Engineer: The target is a DUF2853 family protein from Flavobacteriaceae.
Target sequence: MSKLDEKVGQYIEDVTKIVDKPDIDLLRKIAESMGPSIYNSDANTVASSDEEELKRVRKNFLVGKLGMEDSDKLNIAINAVIEKYGKSNRNKHRVVVYYLLTKYFNKEQVFK
Starting nanobody, numbered sequentially along the chain: QVQLVESGGGLVQAGGSLRLSCAASGFTSSIYVMHWYRQAPGKEREWVAAILRSSGITHYADSVKGRFTISRDNAKNTVYLQMNSLKPEDTAVYYCNVDEWTSRTFYLDYWGQGTQVTVSA

Folding the sequences together gives this model.
């Protein structure tokens, strides 16, 4: 079992609590696209109370990876996803946040 | 099925205030976002503000920050837009919109008929 498989297993556990029919292939492709950062505990979670972290999600992922037009409208999607994941969950996996945002905006084609 | 009815528009002088309301009915229990948009003549519809129904977290377009306040009353299924310090460039038809997200499947965007806001110099 690879390190990637172990991480994807953790992501599947969380996503299954959130959605009825998770897209496991997409989840794995998002994890692959993030590279080694998924194994770094300083980089692999999203702290919902960290405003600079949420700005990085908007800039680097929504604008940079998904090709979204940058606007404050993107902030509401990030907050909606964080609430869907679980307001009290302090250890939100970045891959799961990115998965939910990809689904929110119907941008799955980015990850073929 | 979701129905959205906007009200509260009108004619007001620059510097004045208006309060818009949007009553929503027929929605499911899914987590959703409630939005205000506006469209001036000859312009594309632009996003103004949004609120998360459950938490009450709000976001605003830069052009309205500090002047407009979005709020909701979950018991009445109603979202509000308090518009203060109105400017002629705020003249538009204002629409509310509900965005529903649950899994991969989205409902169609739901829009009301709009309410006209006219700000005279």
The structures and the shifts in binding discussed here are both a model's calculations; nothing was observed in an experiment. Take R104->S in CDR3, a long charged side chain swapped for a small polar one. What happens?

Analyst: This edit is predicted to improve binding, so it is carried forward. The binder's R104 has no lasting contact with the target, while S104 just brushes the target's V19. Perhaps a long charged side chain without a partner is a burden that serine avoids.

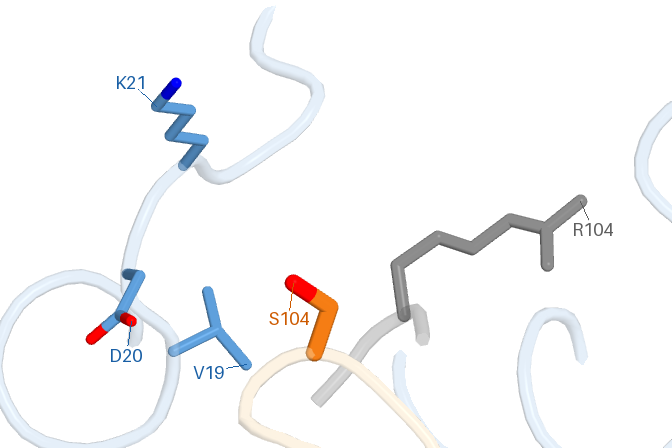
R104->S, with the old side chain in gray, the new one in orange and the target's V19, D20 and K21 in blue. Throughout, dashed lines are the polar contacts of just the one model drawn; only those that persist from model to model count as bonds in the text.

Engineer: Next is F106->L, also in CDR3: aromatic to aliphatic.

Analyst: Predicted affinity falls, and the current lead stays. F106 packs against the target's A80, V81 and Y104; L106 holds no steady contact. The binder's V33 also loses its packing on I76. The likely reason is that leucine lacks the broad aromatic face that phenylalanine offers Y104.

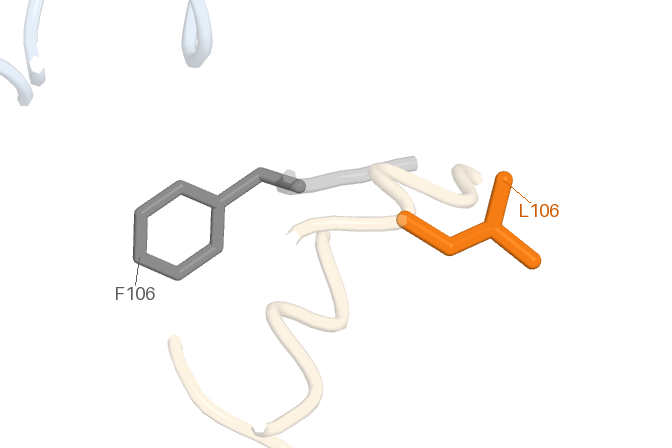
F106->L, with no target residue close enough to be drawn.

Engineer: In CDR2, what does L52->Y do?

Analyst: It scores far below the current lead and is dropped. L52 sits against the target's I76, N79 and E83. With tyrosine, the model finds no placement it trusts, so the new contacts can't be read. Tyrosine is much bulkier than leucine, which may be too much for this spot.

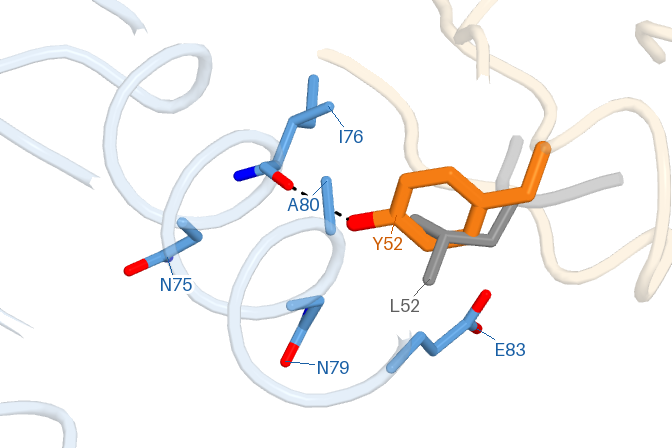
L52->Y beside the target's N75, I76, N79, A80 and E83.

Engineer: Now a double edit in CDR3, W101->Y/S103->P.

Analyst: The pair is predicted to impair binding severely, and the lead is unchanged. W101 packs on the target's I18, V19 and K84, and S103 shares a backbone-to-backbone hydrogen bond with D20. The variant has no reliable pose. Proline stiffens the backbone, which could disturb that link, but the two edits can't be judged separately.

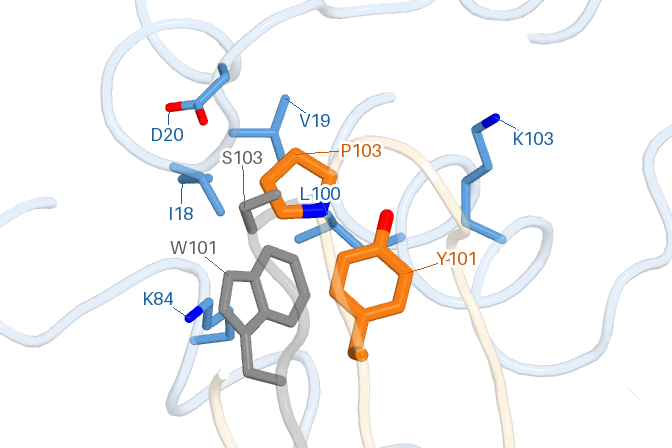
W101->Y/S103->P beside the target's I18, V19, D20, K84, L100 and K103.

Engineer: What about two arginines, S55->R in CDR2 with S103->R in CDR3?

Analyst: This variant scores level with the current lead, so it isn't adopted. R103 keeps the backbone bond to the target's D20 and adds a salt bridge to it, hydrogen bonds to the backbone of T16 and K17, and packing on I18 and V19. F106 also gains V19 and K103. Against that, S55's hydrogen bond to E83 shrinks to a light touch from R55, and L52 loses I76 and E83. Gains at one end may be paid for at the other.

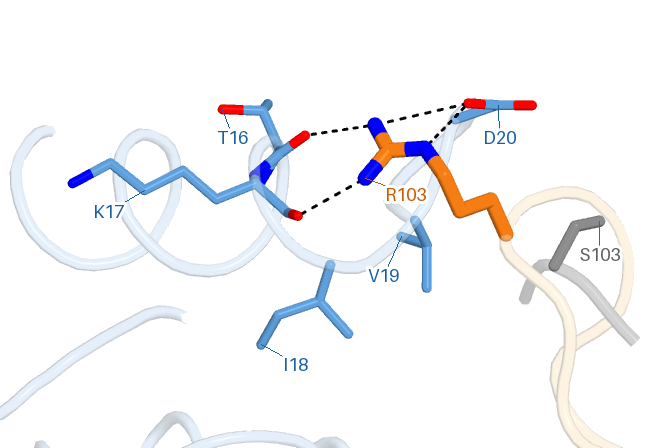
S103->R beside the target's T16, K17, I18, V19 and D20.

Engineer: And S55->R combined with W101->Y?

Analyst: That pair is predicted to diminish binding, and the lead holds. R55 swaps the serine's hydrogen bond to the target's E83 for packing on E83 and K87, but K87 carries the same positive charge. Y101 keeps K84 and loses I18 and V19, while L52 again gives up I76 and E83. The repulsion near K87 may contribute, though the edits arrive together.

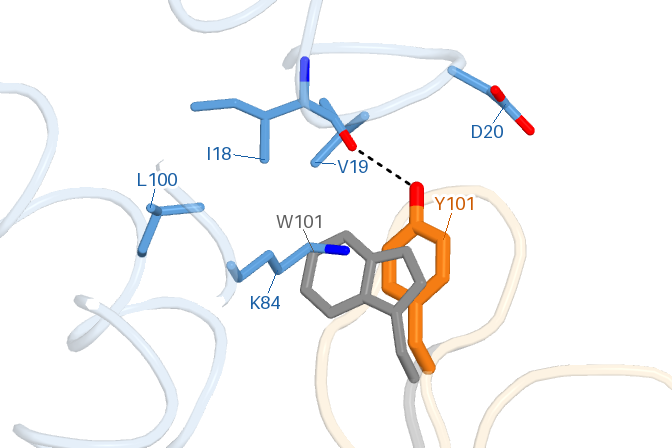
W101->Y beside the target's I18, V19, D20, K84 and L100.

Engineer: Consider Y32->D in CDR1 together with L108->W in CDR3.

Analyst: Predicted affinity falls steeply, and neither edit is kept. Y32 packs on the target's E83 and K84, and L108 on Y104. No dependable pose emerges for the variant. Aspartate would bring a negative charge toward the negative E83, a plausible problem, but the tryptophan could equally be at fault.

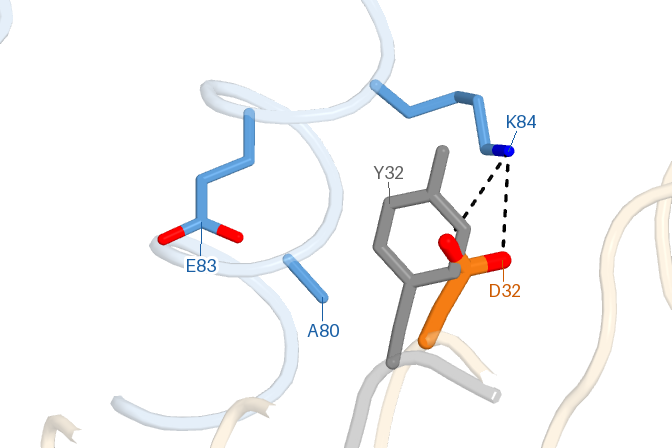
Y32->D beside the target's A80, E83 and K84.

Engineer: Then S103->G/Y107->V, two reductions in size within CDR3.

Analyst: Together they score above the current lead and are carried forward. G103 retains the backbone hydrogen bond with the target's D20, and residue 107 has no steady contact before or after. The contacts therefore don't explain the gain; they show only that the link to D20 doesn't need serine's side chain.

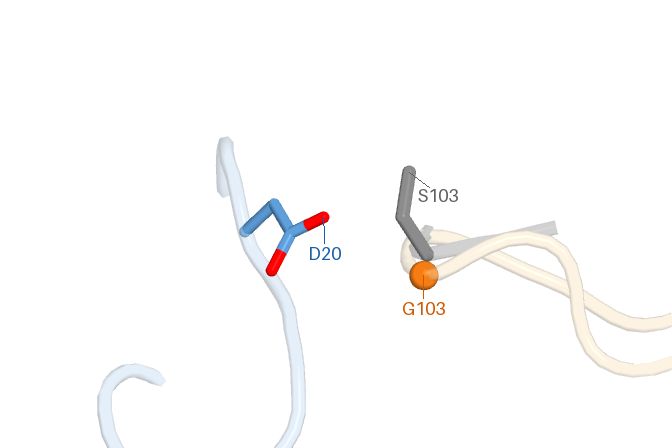
S103->G beside the target's D20.

Engineer: Back to position 106, this time F106->I.

Analyst: It is predicted to impair binding by a wide margin, so phenylalanine stays. F106 packs on the target's A80, V81, K84 and Y104, whereas I106 keeps only Y104. Y32 picks up packing on A80 and hydrogen bonds to the backbone of A80 and K84, yet the score still drops. As with leucine, the loss of a large aromatic side chain is the likely cause.

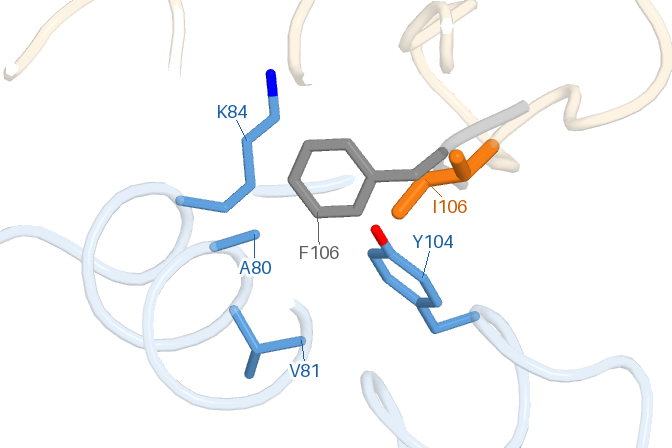
F106->I beside the target's A80, V81, K84 and Y104.

Engineer: Does L52->Y behave differently in the updated lead?

Analyst: No, it again scores far below, and leucine remains. This time there is a pose to read: Y52 packs on the target's I76, N79 and A80 and hydrogen-bonds to the backbone of I76, while H35 and W47 also reach I76. S55 loses its hydrogen bond to E83, and H59 its packing on N75. Those losses look too small to account for such a drop. Tyrosine's bulk may carry a cost that the contacts don't show.

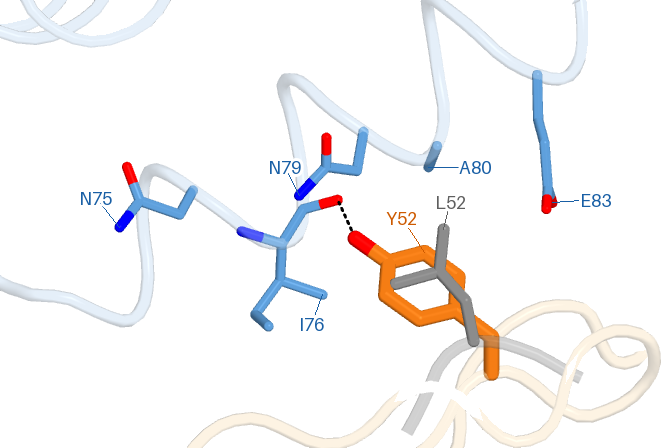
L52->Y in the updated lead, beside the target's N75, I76, N79, A80 and E83.

Engineer: W101->V on its own replaces a large aromatic with a small aliphatic.

Analyst: This edit is predicted to boost binding and joins the lead. V101 gives up the target's I18 and V19, keeps K84 and gains Y104. Around it, I31 now packs on E83 and K84, and L52 reaches A80 but leaves E83. Y32 loses K84, and S55 loses its hydrogen bond to E83. A smaller side chain may let neighboring residues settle better against the target.

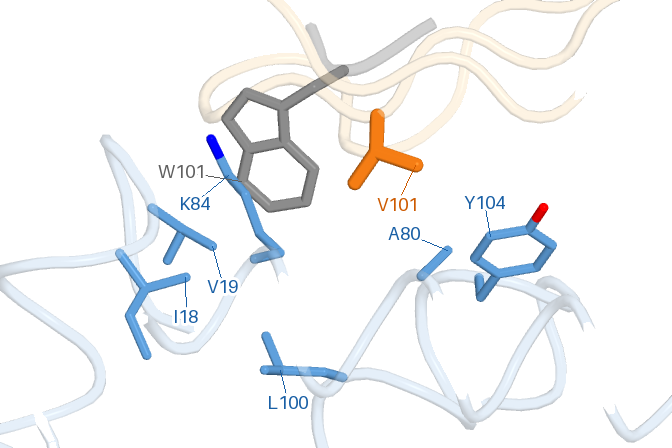
W101->V beside the target's I18, V19, A80, K84, L100 and Y104.

Engineer: Next, I31->L in CDR1 with D109->N in CDR3.

Analyst: Predicted affinity rises, and both edits are carried forward. L31 keeps the target's E83 and K84 and adds A80, although V101 loses Y104. Residue 109 has no steady contact in either form. Leucine's differently branched side chain may suit A80 better, but a contribution from D109->N can't be excluded.

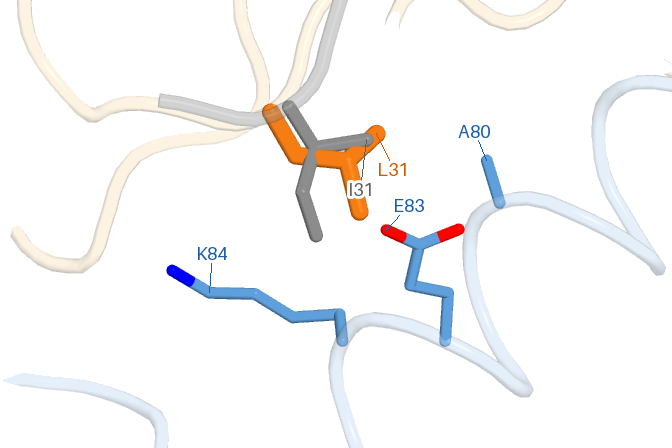
I31->L beside the target's A80, E83 and K84.

Engineer: How does I51->P/L52->V fare in CDR2?

Analyst: It scores far below the current lead and is rejected. I51 only grazes the target's I76, while L52 packs on N79 and A80. The variant yields no trustworthy pose. Proline may distort the loop and valine is shorter than leucine, but the result doesn't say which matters more.

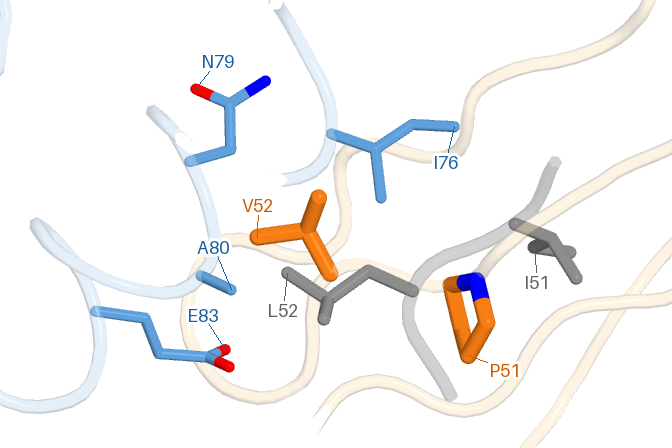
I51->P/L52->V beside the target's I76, N79, A80 and E83.

Engineer: And V33->Y in CDR1 with S104->N in CDR3?

Analyst: Binding is predicted to suffer heavily, so the lead stands. V33 packs on the target's I76, and S104 lightly touches D20. The model can't place this variant with confidence either. Tyrosine is far larger than valine and may crowd the site near I76, though asparagine's share is unknown.

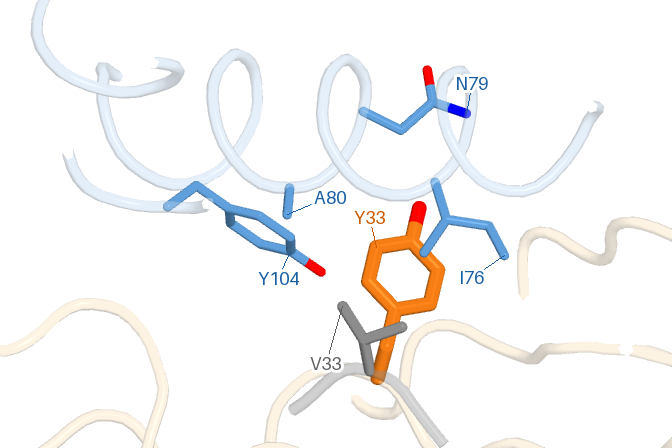
V33->Y beside the target's I76, N79, A80 and Y104.

Engineer: Position 106 once more: F106->K, aromatic to positively charged.

Analyst: It scores about even with the current lead and is not adopted. F106 packs on the target's V19, K84, L100, K103 and Y104; K106 only skims the target's K103 and N106. Elsewhere, V101 trades K84 for Y104, T105 packs on K84, T102's backbone hydrogen-bonds to K84, and D99 loses its packing on Y104. These new contacts may offset the loss, but a lysine near the target's own lysines would not be an obvious choice.

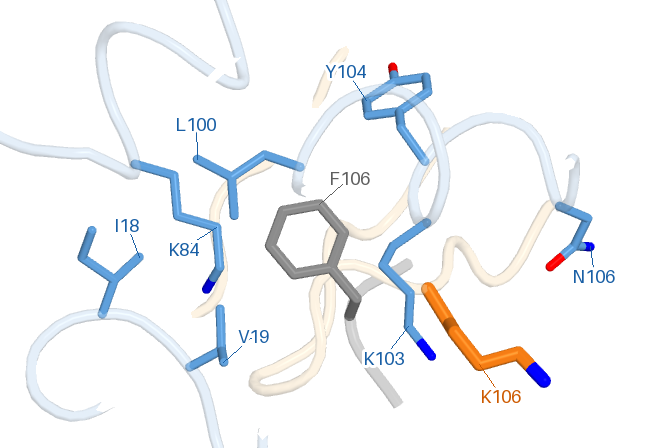
F106->K beside the target's I18, V19, K84, L100, K103, Y104 and N106.

Engineer: What does I57->T do at the end of CDR2?

Analyst: Predicted affinity is essentially unchanged, and isoleucine stays. I57 packs on the target's N79, while T57 makes only slight contact with I76 and N79. This contact probably contributes little, so a smaller, more polar residue is tolerated.

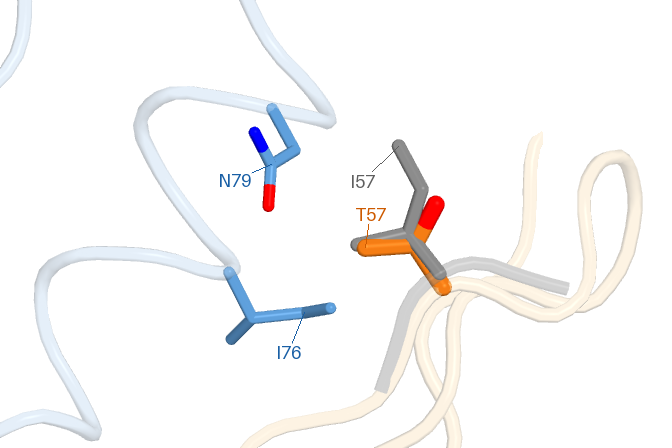
I57->T beside the target's I76 and N79.

Engineer: Which design is best overall?

Analyst: It is the lead carrying R104->S, S103->G/Y107->V, W101->V and I31->L/D109->N, predicted to bind far better than the starting nanobody.
Best design: QVQLVESGGGLVQAGGSLRLSCAASGFTSSLYVMHWYRQAPGKEREWVAAILRSSGITHYADSVKGRFTISRDNAKNTVYLQMNSLKPEDTAVYYCNVDEVTGSTFVLNYWGQGTQVTVSA

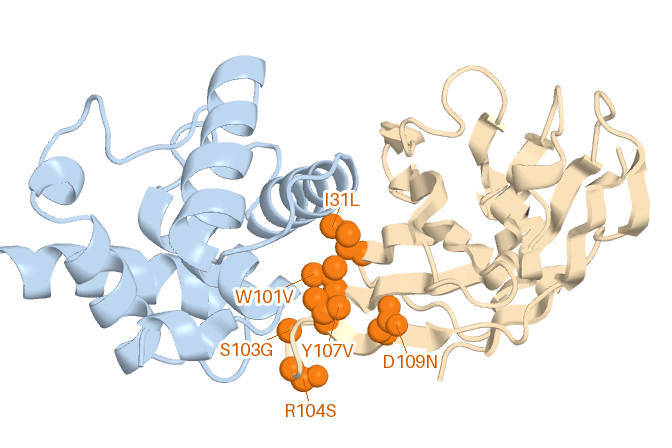
The whole complex, with the target in pale blue, the binder in pale orange and the side chains that differ from the start as orange spheres.

Engineer: So what does this target want from a binder?

Analyst: The predictions favor a compact aliphatic patch facing the target's I76, N79, A80 and the K84 region. The binder's L52 is its most sensitive point: tyrosine fails there twice, and valine fails alongside I51->P. V33 covers I76, and its one larger replacement fails in company with another edit. At 31, leucine looks slightly preferable to isoleucine, subject to the same caveat. At 101, valine beats tryptophan outright, so more aromatic surface isn't always better.

At 106, phenylalanine is favored over leucine and isoleucine, packing on the target's Y104 and its surroundings. Lysine scores level, so an aromatic is a sound default there, not a strict requirement.

Polar contacts frame the patch. The binder's K65 forms a salt bridge with the target's D72, Y37 hydrogen-bonds to K73, H59 to N79, and D99 to Y104; none of these was varied, so their worth is untested. At 103, a small residue that preserves the backbone bond to D20 is enough. S55's bond to E83 seems dispensable, since it disappears in a variant that improves.

What the predictions advise against is bulk at 52, shortened aliphatics at 106 and, more tentatively, proline in CDR2 or at 103, arginine at 55 near K87, and a negative charge at 32 near E83. An unpartnered arginine at 104 is better replaced by serine.